# Shaping an antibody against the FZ domain of secreted frizzled-related protein 3

The target is the FZ domain of human secreted frizzled-related protein 3: AACEPVRIPLCKSLPWNMTKMPNHLHHSTQANAILAIEQFEGLLGTHCSPDLLFFLCAMYAPICTIDFQHEPIKPCKSVCERARQGCEPILIKYRHSWPENLACEELPVYDRGVCISP

The starting binder is an antibody Fv, with heavy and light variable domains: VH: EVQLVQSGAEVKKPGESLKISCKGSGYTFTDYNIGWVRQMPGKGLEWMGDIYPEYGLKTYSEKFKVQVTISADKSISTAYLQWSSLKASDTAMYYCARIELSSDDPVRAYFYYWGQGTLVTVSS VL: DIVMTQTPLSLSVTPGQPASISCRSSQSLLGYNGINYLHWYLQKPGQSPQLLIYKASSRASGVPDRFSGSGSGTDFTLKISRVEAEDVGVYYCSQMDVNSATFGQGTKVEIK

Structure prediction before any mutation:
């Protein structure tokens, strides 16, 4: 698939403006990714972690470079862990859990592979 | 019927400790968060903090986080608001309220069921 | 914290006449889902607060239809189409998320 402009309003402040589908959550269209990421708007507004927005946008709208159609880069495990540490207690308090499809365990570690961090 | 019944009015002196209670009935106590709201005489409402009783997870207003302790005893369906050293400025009505979570947003809520209030008077 | 500002702070209303209360928030309360997370409470004299309107425009159970809420984003309005004696009290706008809840200063409604 070709790169397309990031259309997720939450992600307009990030340093990349091009993405491609499927994303790391397996959404085939950016329209489906937009619907899914919207559920986190309230959590983002709590400021539970300064890393949450970057992490979500890297998962839902991964950076796409025009030069090559490589497998999309994932966020680093450490970014996920900081976001989860700050935000998971808030989710539990409001009867939610950290989503399984955003689990940190399978994400790359910086010094052992290519991953993106802020 | 959901009811939140608070402990009775208190008259205290500065420097004394106090623990007031809010007992929930008519629902599964650990399924809902309980908030505390202060109303100073002739003034408006101020949220102090809240607790999820199942795991003791608390949030405090920045204004109140060093002034009070919020706790719960789920075995008796009771939430508590506690001062280690009262000040005259703590004179107020204190309400507990059950927090209703919004089904359409994971972090939004509102108060629906309120206790009757506990009047705390602190005077020399 | 999100600051909630009500105007006016006091109303004196002839029975049967309309009343209108404004609430302005320092940040948008409009969710991406199109829902405004702004709530109105009434505290009648000598009573605990009670929920009147939730999510900007939905009436709580048992609230008469003379009460209506409107607005979006940062500007909200509570209207009472015909004020009755039982409507006397202090009206508060409010928002709540997992981090904090904030209330407006309150608007005292009296019958003249």
């Amino acid at each position: 698939a070709a790169c397309e402009p990031v259309r997720i309003p939450l992600c307009k402040s990030l340093p990349w403006n091009m993405t491609k589908m499927p994303n790391h959550l397996h959404h085939s269209t950016q329209a489906n990714a937009i619907l899914a990421i919207e559920q986190f708007e309230g959590l983002l507004g709590t400021h539970c972690s300064p890393d949450l927005l970057f992490f979500l946008c890297a998962m839902y709208a991964p950076i796409c470079t025009i030069d090559f159609q490589h497998e999309p880069i994932k966020p680093c495990k450490s970014v996920c862990e900081r976001a989860r540490q700050g935000c998971e207690p808030i989710l539990i308090k409001y009867r939610h859990s950290w989503p399984e499809n955003l689990a940190c365990e399978e994400l790359p570690v910086y010094d052992r592979g290519v991953c993106i961090s802020p | 019927e959901v009811q939140l019944v608070q402990s009775g009015a208190e008259v205290k002196k500065p420097g004394e400790s106090l623990k007031i209670s809010c007992k929930g009935s008519g629902y599964t106590f650990t399924d809902y968060n309980i908030g505390w709201v202060r109303q100073m005489p002739g003034k408006g409402l101020e949220w102090m903090g809240d607790i999820y009783p199942e795991y003791g997870l608390k949030t405090y207003s920045e204004k109140f986080k060093v002034q009070v302790t919020i706790s719960a005893d789920k075995s008796i369906s009771t939430a508590y608001l506690q001062w280690s050293s009262l000040k005259a400025s703590d004179t107020a009505m204190y309400y507990c309220a059950r927090i209703e979570l919004s089904s359409d947003d994971p972090v939004r809520a509102y108060f629906y069921y309120w206790g009757q209030g506990t009047l705390v008077t602190v005077s020399s | 914290d999100i600051v909630m500002t009500q105007t006016p702070l006091s109303l004196s209303v002839t029975p049967g006449q309309p009343a209108s209360i404004s609430c302005r928030s320092s940040q948008s309360l409009l969710g991406y889902n199109g829902i405004n997370y702004l709530h109105w409470y009434l505290q009648k004299p000598g009573q605990s607060p009670q929920l009147l309107i939730y999510k900007a425009s939905s009436r709580a159970s048992g609230v008469p239809d003379r009460f209506s809420g409107s607005g979006s984003g940062t500007d909200f309005t509570l209207k009472i189409s015909r004020v009755e004696a039982e409507d006397v009290g202090v009206y508060y706008c409010s928002q709540m998320d997992v981090n904090s809840a904030t209330f407006g200063q309150g608007t005292k409604v009296e019958i003249k």

The site is mostly helical, taking in target Pro9, much of Glu38 to Thr46, and Ile90 to Tyr94, followed by the loop residues Arg95 and His96. Numbering runs sequentially along each chain, without an antibody scheme, and binder residues are marked heavy-chain or light-chain.

Every structure and every effect on binding described here comes from computation, with no experiment behind it. Each candidate is made from, and compared with, the best design so far, called the template.

## 1. Light-chain p.Tyr32Ser

This mutation swaps an aromatic ring in CDR-L1 for a small polar side chain. The starting antibody cannot be placed reliably on the target, so the tyrosine's partners are unknown.

The p.Tyr32Ser change is predicted to be about neutral for binding, and the template stays. The pose remains uncertain, leaving no contacts to interpret.

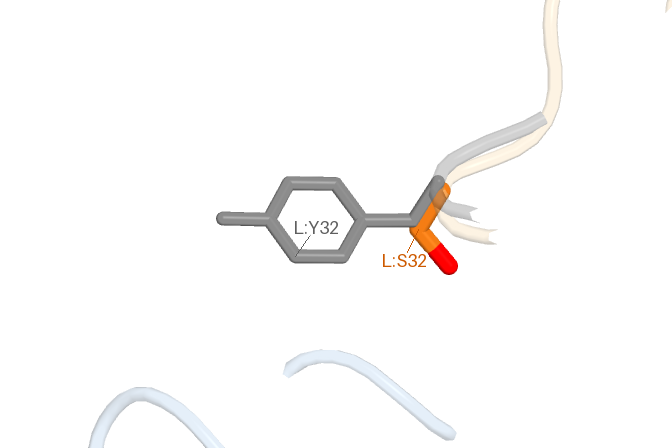
Light-chain p.Tyr32Ser, with the old binder laid onto the new pose, shows the old side chain in gray and the new in orange, while target residues, otherwise blue, are too distant to appear. Dashes in these pictures mark polar contacts in a single prediction; the text counts only contacts that most of the models share.

## 2. Light-chain p.Val98Ala

A branched CDR-L3 side chain, also without assignable contacts, shrinks to a methyl group.

In silico, p.Val98Ala should greatly raise affinity for the target, and this becomes the template. A definite pose emerges, with the alanine against target Tyr94. The likely explanation is that a smaller side chain lets the loop settle closer to the helix.

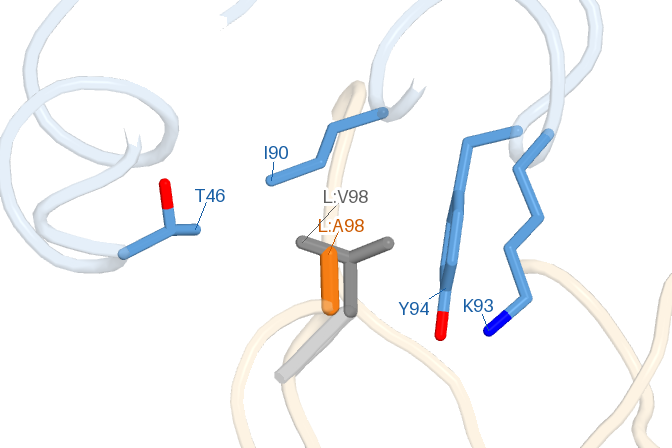
Light-chain p.Val98Ala appears with target Thr46, Ile90, Lys93 and Tyr94.

## 3. Heavy-chain p.Tyr52Gln + light-chain p.Tyr32Phe

Heavy-chain Tyr52 in CDR-H2 lies across target Ile92, Lys93 and Arg95. Light-chain Tyr32 rests against target Glu38 and Gln39.

Judged against the template, the pair confers essentially no change in predicted binding and is not kept. The glutamine retains target Lys93 and hydrogen-bonds to the Ile92 backbone. The phenylalanine meets target Leu10, Glu38 and Glu41, bonding to the last through its backbone. Such gains may offset lost packing, including that of heavy-chain Leu101 on target Arg95.

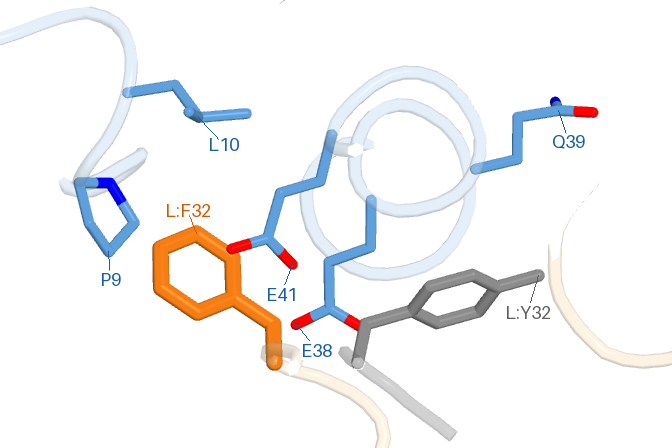
Light-chain p.Tyr32Phe is shown beside target Pro9, Leu10, Glu38, Gln39 and Glu41.

## 4. Heavy-chain p.Lys58Thr + light-chain p.Asp97Asn

Heavy-chain Lys58 in CDR-H2 only grazes target Lys93, and light-chain Asp97 in CDR-L3 just reaches target Tyr94.

The double change is predicted to help binding slightly, and both mutations carry forward. The new residues remain peripheral, with the asparagine also brushing target Gly45. Removing a positive charge near target Lys93 might help, but the contacts offer no clear explanation.

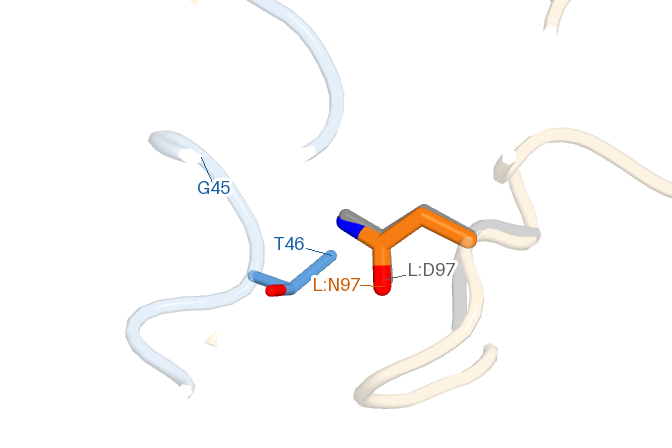
Light-chain p.Asp97Asn is drawn with target Gly45 and Thr46.

## 5. Heavy-chain p.Tyr52Glu + light-chain p.Asn97Gly

An acid replaces the heavy-chain ring covering target Ile92, Lys93 and Arg95. Light-chain Asn97, which skims target Gly45 and Tyr94, loses its side chain.

In silico, the pair should lower affinity, so it is dropped. The glutamate forms a salt bridge with target Arg95, but neither it nor heavy-chain Tyr55 now covers target Ile92. An exposed ion pair may not repay that loss, and the glycine could also loosen CDR-L3.

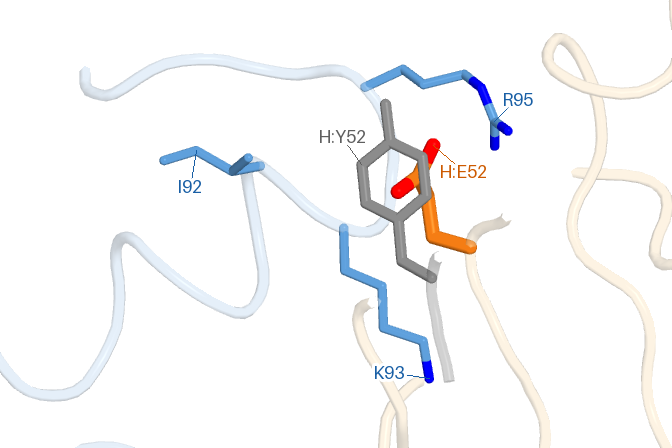
Heavy-chain p.Tyr52Glu appears with target Ile92, Lys93 and Arg95.

## 6. Heavy-chain p.Asp50Tyr + p.Tyr52Asp + p.Leu57Lys

All three sit in CDR-H2. Heavy-chain Asp50 forms a salt bridge with target Lys93. Heavy-chain Tyr52 and Leu57 both contact target Ile92 and Lys93, and the tyrosine also reaches target Arg95.

Judged against the template, the trio confers greatly diminished predicted binding and is discarded. The new tyrosine meets target Tyr94 and the aspartate pairs with target Arg95, but the lysine finds no stable partner. Stripping target Lys93 of both its countercharge and its nonpolar cover is a plausible cause.

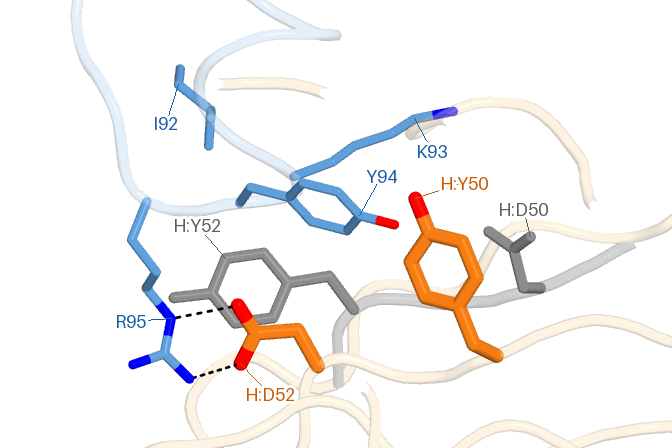
Heavy-chain p.Tyr52Asp + p.Asp50Tyr is shown among target Ile92, Lys93, Tyr94 and Arg95.

## 7. Light-chain p.Tyr32Ser + p.Ala98Val

Light-chain Tyr32 leans on target Glu38 and Gln39, while light-chain Ala98 nestles against target Ile90 and Tyr94.

The combined change is predicted to hurt binding badly, and the template stands. The serine hardly reaches target Glu41. The valine adds contact with target Thr46, but heavy-chain Val107 loses target Leu43 and Thr46. Given candidate 2, valine is the likelier culprit, perhaps by crowding the neighbouring CDR-H3.

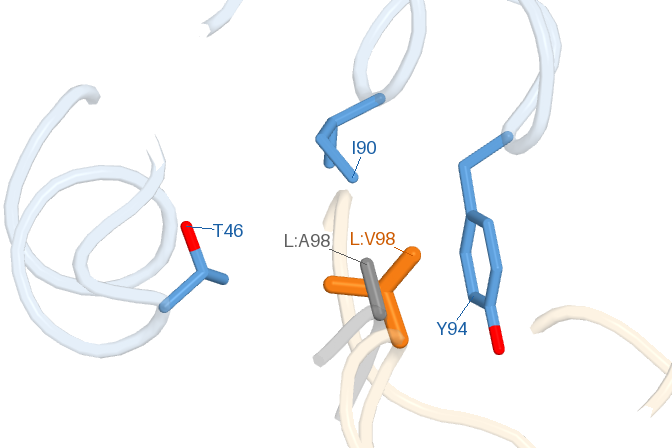
Light-chain p.Ala98Val is drawn with target Thr46, Ile90 and Tyr94.

## 8. Heavy-chain p.Asn33Tyr + light-chain p.Ala98Tyr

Heavy-chain Asn33 in CDR-H1 hydrogen-bonds to target Arg95 and the Lys93 backbone. Light-chain Ala98 touches target Ile90 and Tyr94.

In silico, the two tyrosines should sharply lower affinity, and neither is kept. The antibody no longer has a dependable pose. Either ring could be too bulky for these close quarters.

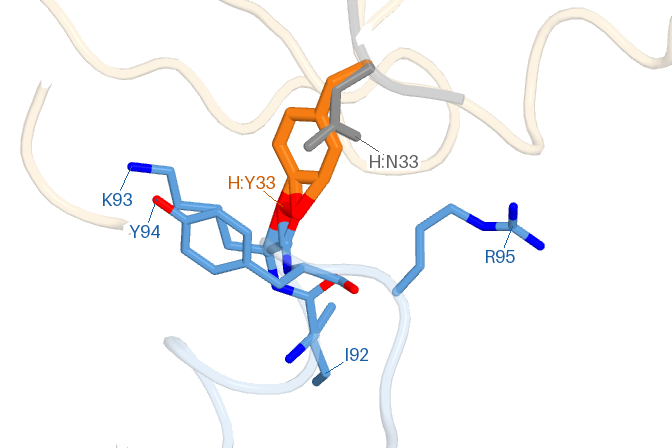
Heavy-chain p.Asn33Tyr, with the old binder laid onto the new pose, appears beside target Ile92, Lys93, Tyr94 and Arg95.

## 9. Heavy-chain p.Tyr52Glu + p.Ala109Arg + light-chain p.Asn99His

Heavy-chain Tyr52 spans target Ile92, Lys93 and Arg95, and heavy-chain Ala109 in CDR-H3 touches target Tyr94. Light-chain Asn99 in CDR-L3 rests on target Thr46.

Judged against the template, this set confers far weaker modelled binding and is rejected. No trustworthy pose remains. Fitting a long, charged arginine into an alanine's space may be costly, but its effect cannot be separated from the others.

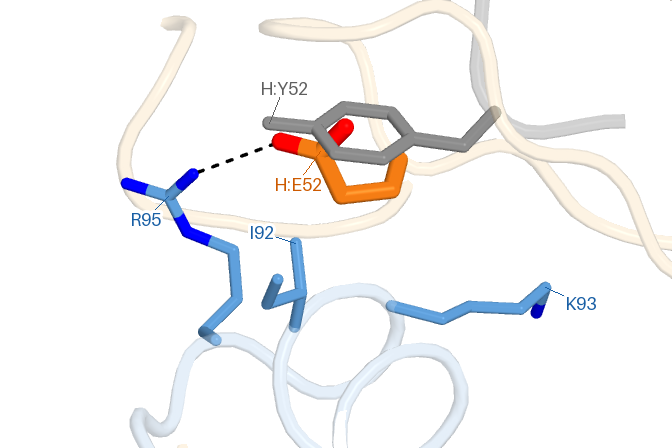
Heavy-chain p.Tyr52Glu is shown with target Ile92, Lys93 and Arg95.

## 10. Heavy-chain p.Asp31Tyr + p.Leu57Tyr + p.Val107His

The backbone of heavy-chain Asp31 in CDR-H1 hydrogen-bonds to target Arg95. Heavy-chain Leu57 covers target Ile92 and Lys93, and heavy-chain Val107 sits against target Gly42, Leu43 and Thr46.

The triple change is expected to hurt binding severely and is set aside. The complex becomes too uncertain to read. Replacing aliphatic side chains with larger, more polar rings may spoil the fit.

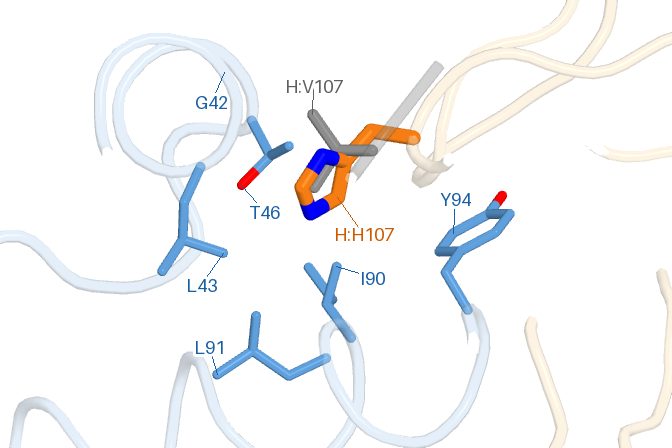
Heavy-chain p.Val107His appears among target Gly42, Leu43, Thr46, Ile90, Leu91 and Tyr94.

## 11. Heavy-chain p.Asp31Glu + p.Val107Tyr

The acid whose backbone holds target Arg95 grows longer, and the valine facing target Gly42, Leu43 and Thr46 becomes aromatic.

In silico, the pair should lower affinity, so the template is unchanged. The glutamate preserves the backbone bond. The tyrosine trades target Thr46 for Leu91, Tyr94 and His96, while heavy-chain Ala109 loses target Tyr94. The ring may reach farther at the expense of its neighbours' fit.

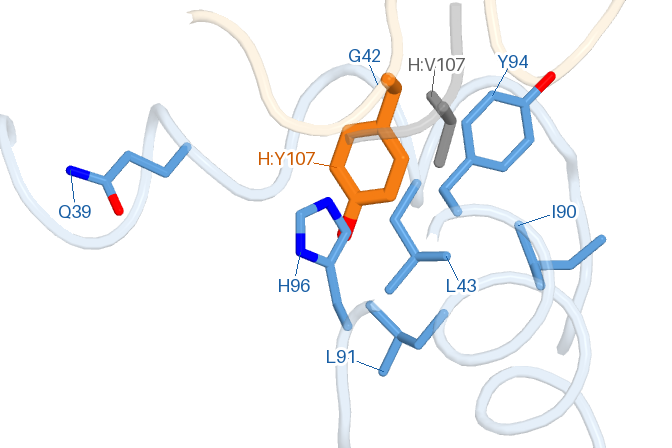
Heavy-chain p.Val107Tyr is drawn with target residues including Gly42, Leu43, Leu91, Tyr94 and His96.

## 12. Heavy-chain p.Tyr55Lys + light-chain p.Tyr32Ser

Heavy-chain Tyr55 in CDR-H2 lies against target Ile92, and light-chain Tyr32 against target Glu38 and Gln39.

Judged against the template, the pair confers improved predicted binding and is adopted. The lysine only brushes target Ile92, and the serine target Glu41. The new contacts arise in CDR-L3: light-chain Asn97 meets target Thr46, light-chain Asn99 hydrogen-bonds to that threonine's backbone, and the light-chain Ala98 backbone bonds to target Lys93. Shedding the rings may let this loop seat better, though neither mutation can take sole credit.

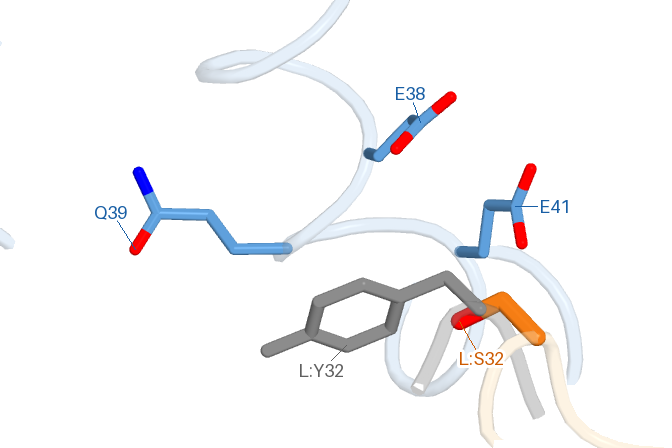
Light-chain p.Tyr32Ser is shown beside target Glu38, Gln39 and Glu41.

## 13. Light-chain p.Ala98Val

Light-chain Ala98 now fits against target Ile90 and Tyr94, with its backbone bonded to target Lys93.

The p.Ala98Val change is predicted to hurt binding greatly, so alanine stays. Valine reaches target Thr46 but forfeits the backbone bond, and heavy-chain Asn33, Tyr52 and Leu101 each lose part of their hold. With the mutation isolated, the likely reading is that even a little extra bulk here disturbs the seating of both chains.

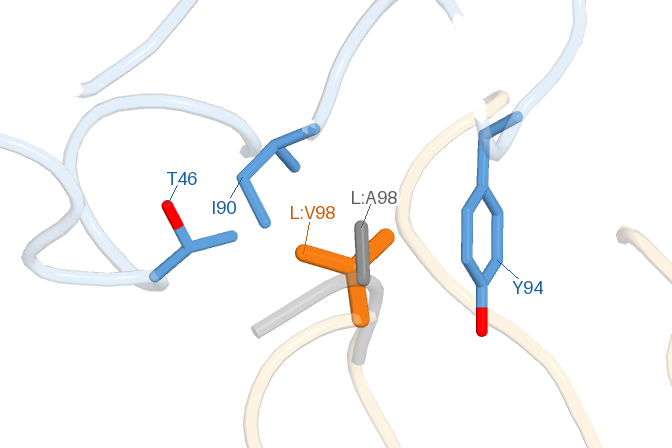
Light-chain p.Ala98Val appears with target Thr46, Ile90 and Tyr94.

## 14. Heavy-chain p.Pro106Asn + p.Arg108Val

In CDR-H3, heavy-chain Pro106 rests on target His96 and hydrogen-bonds to it through the backbone. Heavy-chain Arg108 makes glancing contact with target Tyr94.

In silico, the pair should lower affinity steeply, and it is dropped. Without a reliable pose, contacts cannot explain why. Asparagine may be too polar here, or either mutation may reshape the loop.

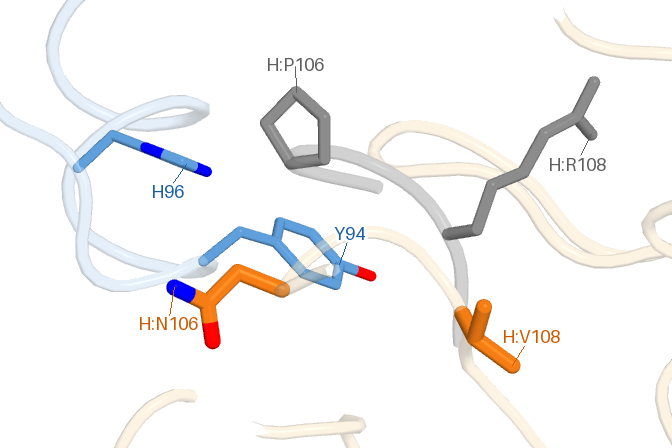
Heavy-chain p.Pro106Asn + p.Arg108Val, with the old binder laid onto the new pose, is shown near target Tyr94 and His96.

## 15. Heavy-chain p.Pro106Leu + p.Val107Ile + light-chain p.Ala98Val

Heavy-chain Pro106 holds target His96, and heavy-chain Val107 faces target Gly42, Leu43 and Thr46. Light-chain Ala98 engages target Ile90, Lys93 and Tyr94.

Judged against the template, the trio confers diminished computed binding and is not kept. The leucine lies among target Gln39, Phe40, Leu91 and His96, the isoleucine lets go of target Thr46, and the valine engages target Tyr94. The pose shifts, and heavy-chain Asp50 loses its salt bridge to target Lys93. The valine's earlier results make it a suspect, and it could be masking a useful mutation.

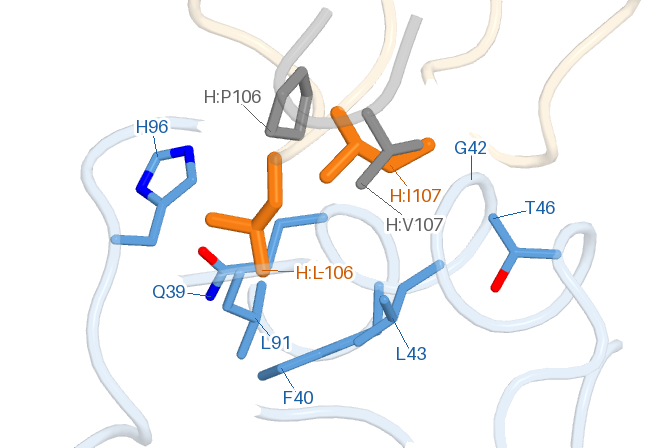
Heavy-chain p.Pro106Leu + p.Val107Ile is drawn with target Gln39, Phe40, Gly42, Leu43, Thr46, Leu91 and His96.

## 16. Heavy-chain p.Leu101Gln + p.Val107Leu

Heavy-chain Leu101 in CDR-H3 contacts target Tyr94 and Arg95, while heavy-chain Val107 contacts target Gly42, Leu43 and Thr46.

The double change is predicted to be roughly neutral for binding, and the template stays. The glutamine hydrogen-bonds to target Arg95 and the Tyr94 backbone, and the leucine settles on target Leu43, Leu91 and Tyr94. Heavy-chain Pro106 loses its bond to target His96, so gains and losses may cancel.

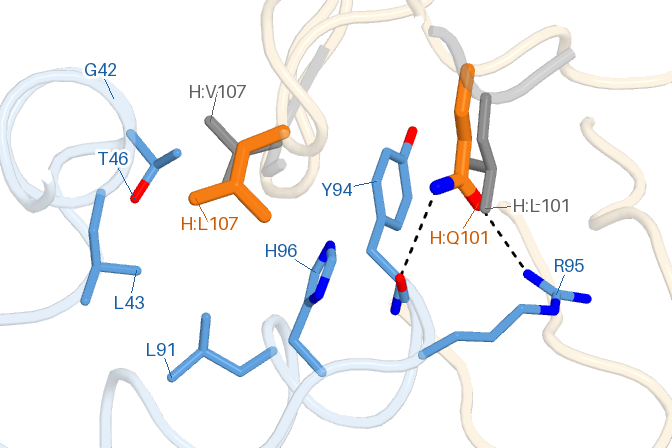
Heavy-chain p.Val107Leu + p.Leu101Gln appears with target Gly42, Leu43, Thr46, Leu91, Tyr94, Arg95 and His96.

## 17. Heavy-chain p.Tyr52Asn + p.Asp104Tyr + p.Pro106Leu

Heavy-chain Tyr52 covers target Ile92, Lys93 and Arg95. In CDR-H3, heavy-chain Asp104 has no lasting partner, and heavy-chain Pro106 holds target His96.

In silico, the trio should raise affinity, and it becomes the template. The asparagine lies against target Lys93 and bonds to its backbone, while the tyrosine skims target Glu38 and Gln39. The leucine again nestles among target Gln39, Phe40, Leu91 and His96, its backbone bonding to that histidine and to the glutamine's backbone. Covering this partly hydrophobic patch is a plausible source of the gain, although no candidate tests the leucine alone.

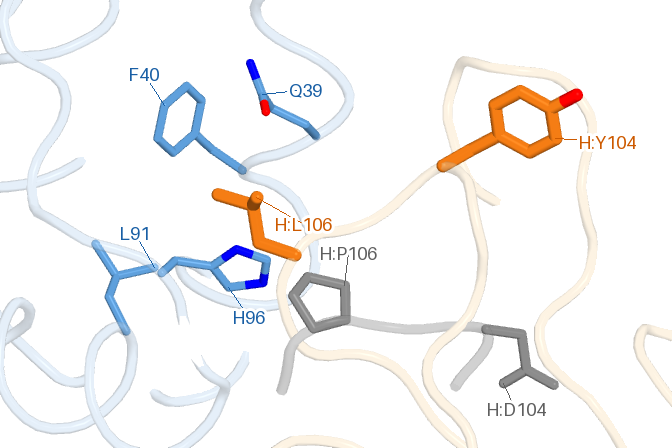
Heavy-chain p.Pro106Leu + p.Asp104Tyr is shown with target Gln39, Phe40, Leu91 and His96.

## The resulting antibody

Candidate 17 is the best design overall, with far better predicted binding than the start: VH: EVQLVQSGAEVKKPGESLKISCKGSGYTFTDYNIGWVRQMPGKGLEWMGDINPEKGLTTYSEKFKVQVTISADKSISTAYLQWSSLKASDTAMYYCARIELSSYDLVRAYFYYWGQGTLVTVSS VL: DIVMTQTPLSLSVTPGQPASISCRSSQSLLGSNGINYLHWYLQKPGQSPQLLIYKASSRASGVPDRFSGSGSGTDFTLKISRVEAEDVGVYYCSQMNANSATFGQGTKVEIK

It carries heavy-chain p.Tyr52Asn + p.Tyr55Lys + p.Lys58Thr + p.Asp104Tyr + p.Pro106Leu and light-chain p.Tyr32Ser + p.Asp97Asn + p.Val98Ala, and its interface is modelled with confidence.

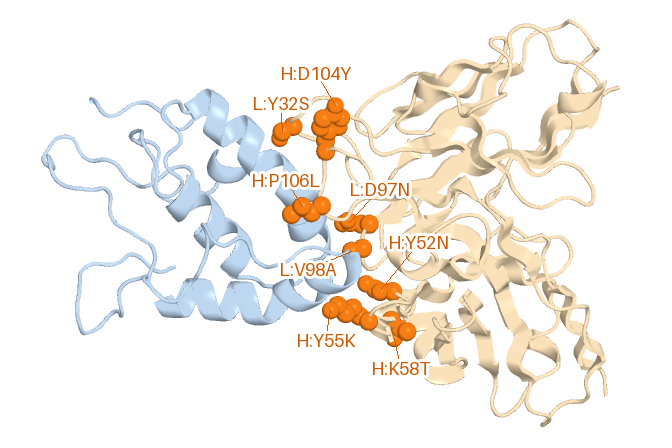
The whole final complex shows the target in pale blue and the binder in pale orange, with side chains that differ from the start as orange spheres.

## What this target wants from a binder

Most clearly, the predictions favor a small side chain at light-chain position 98, against target Tyr94. Alanine beats valine in both isolated comparisons. Elsewhere they favor compact polar residues, with light-chain Ser32, Asn97 and Asn99 hydrogen-bonding to target Glu41 and the Gly42 and Thr46 backbones, respectively.

Evidence for the heavy chain comes from combined mutations and is less certain. Around target Lys93, the favored arrangement is a countercharge from heavy-chain Asp50, nonpolar cover from heavy-chain Leu57, and hydrogen bonds from heavy-chain Asn52 and Thr59. Target Arg95 is held by heavy-chain Asn33 and the backbones of heavy-chain Thr30 and Asp31. Aliphatic side chains at heavy-chain positions 106 and 107 suit the surface formed by target Phe40, Leu43, Leu91 and Tyr94.

The predictions argue against bulk at light-chain position 98. Every candidate with an acid at heavy-chain position 52 or an aromatic ring at heavy-chain position 107 also fares worse, though always alongside other mutations. A new salt bridge or a wider reach seems to be worth little when it unsettles the contacts already in place.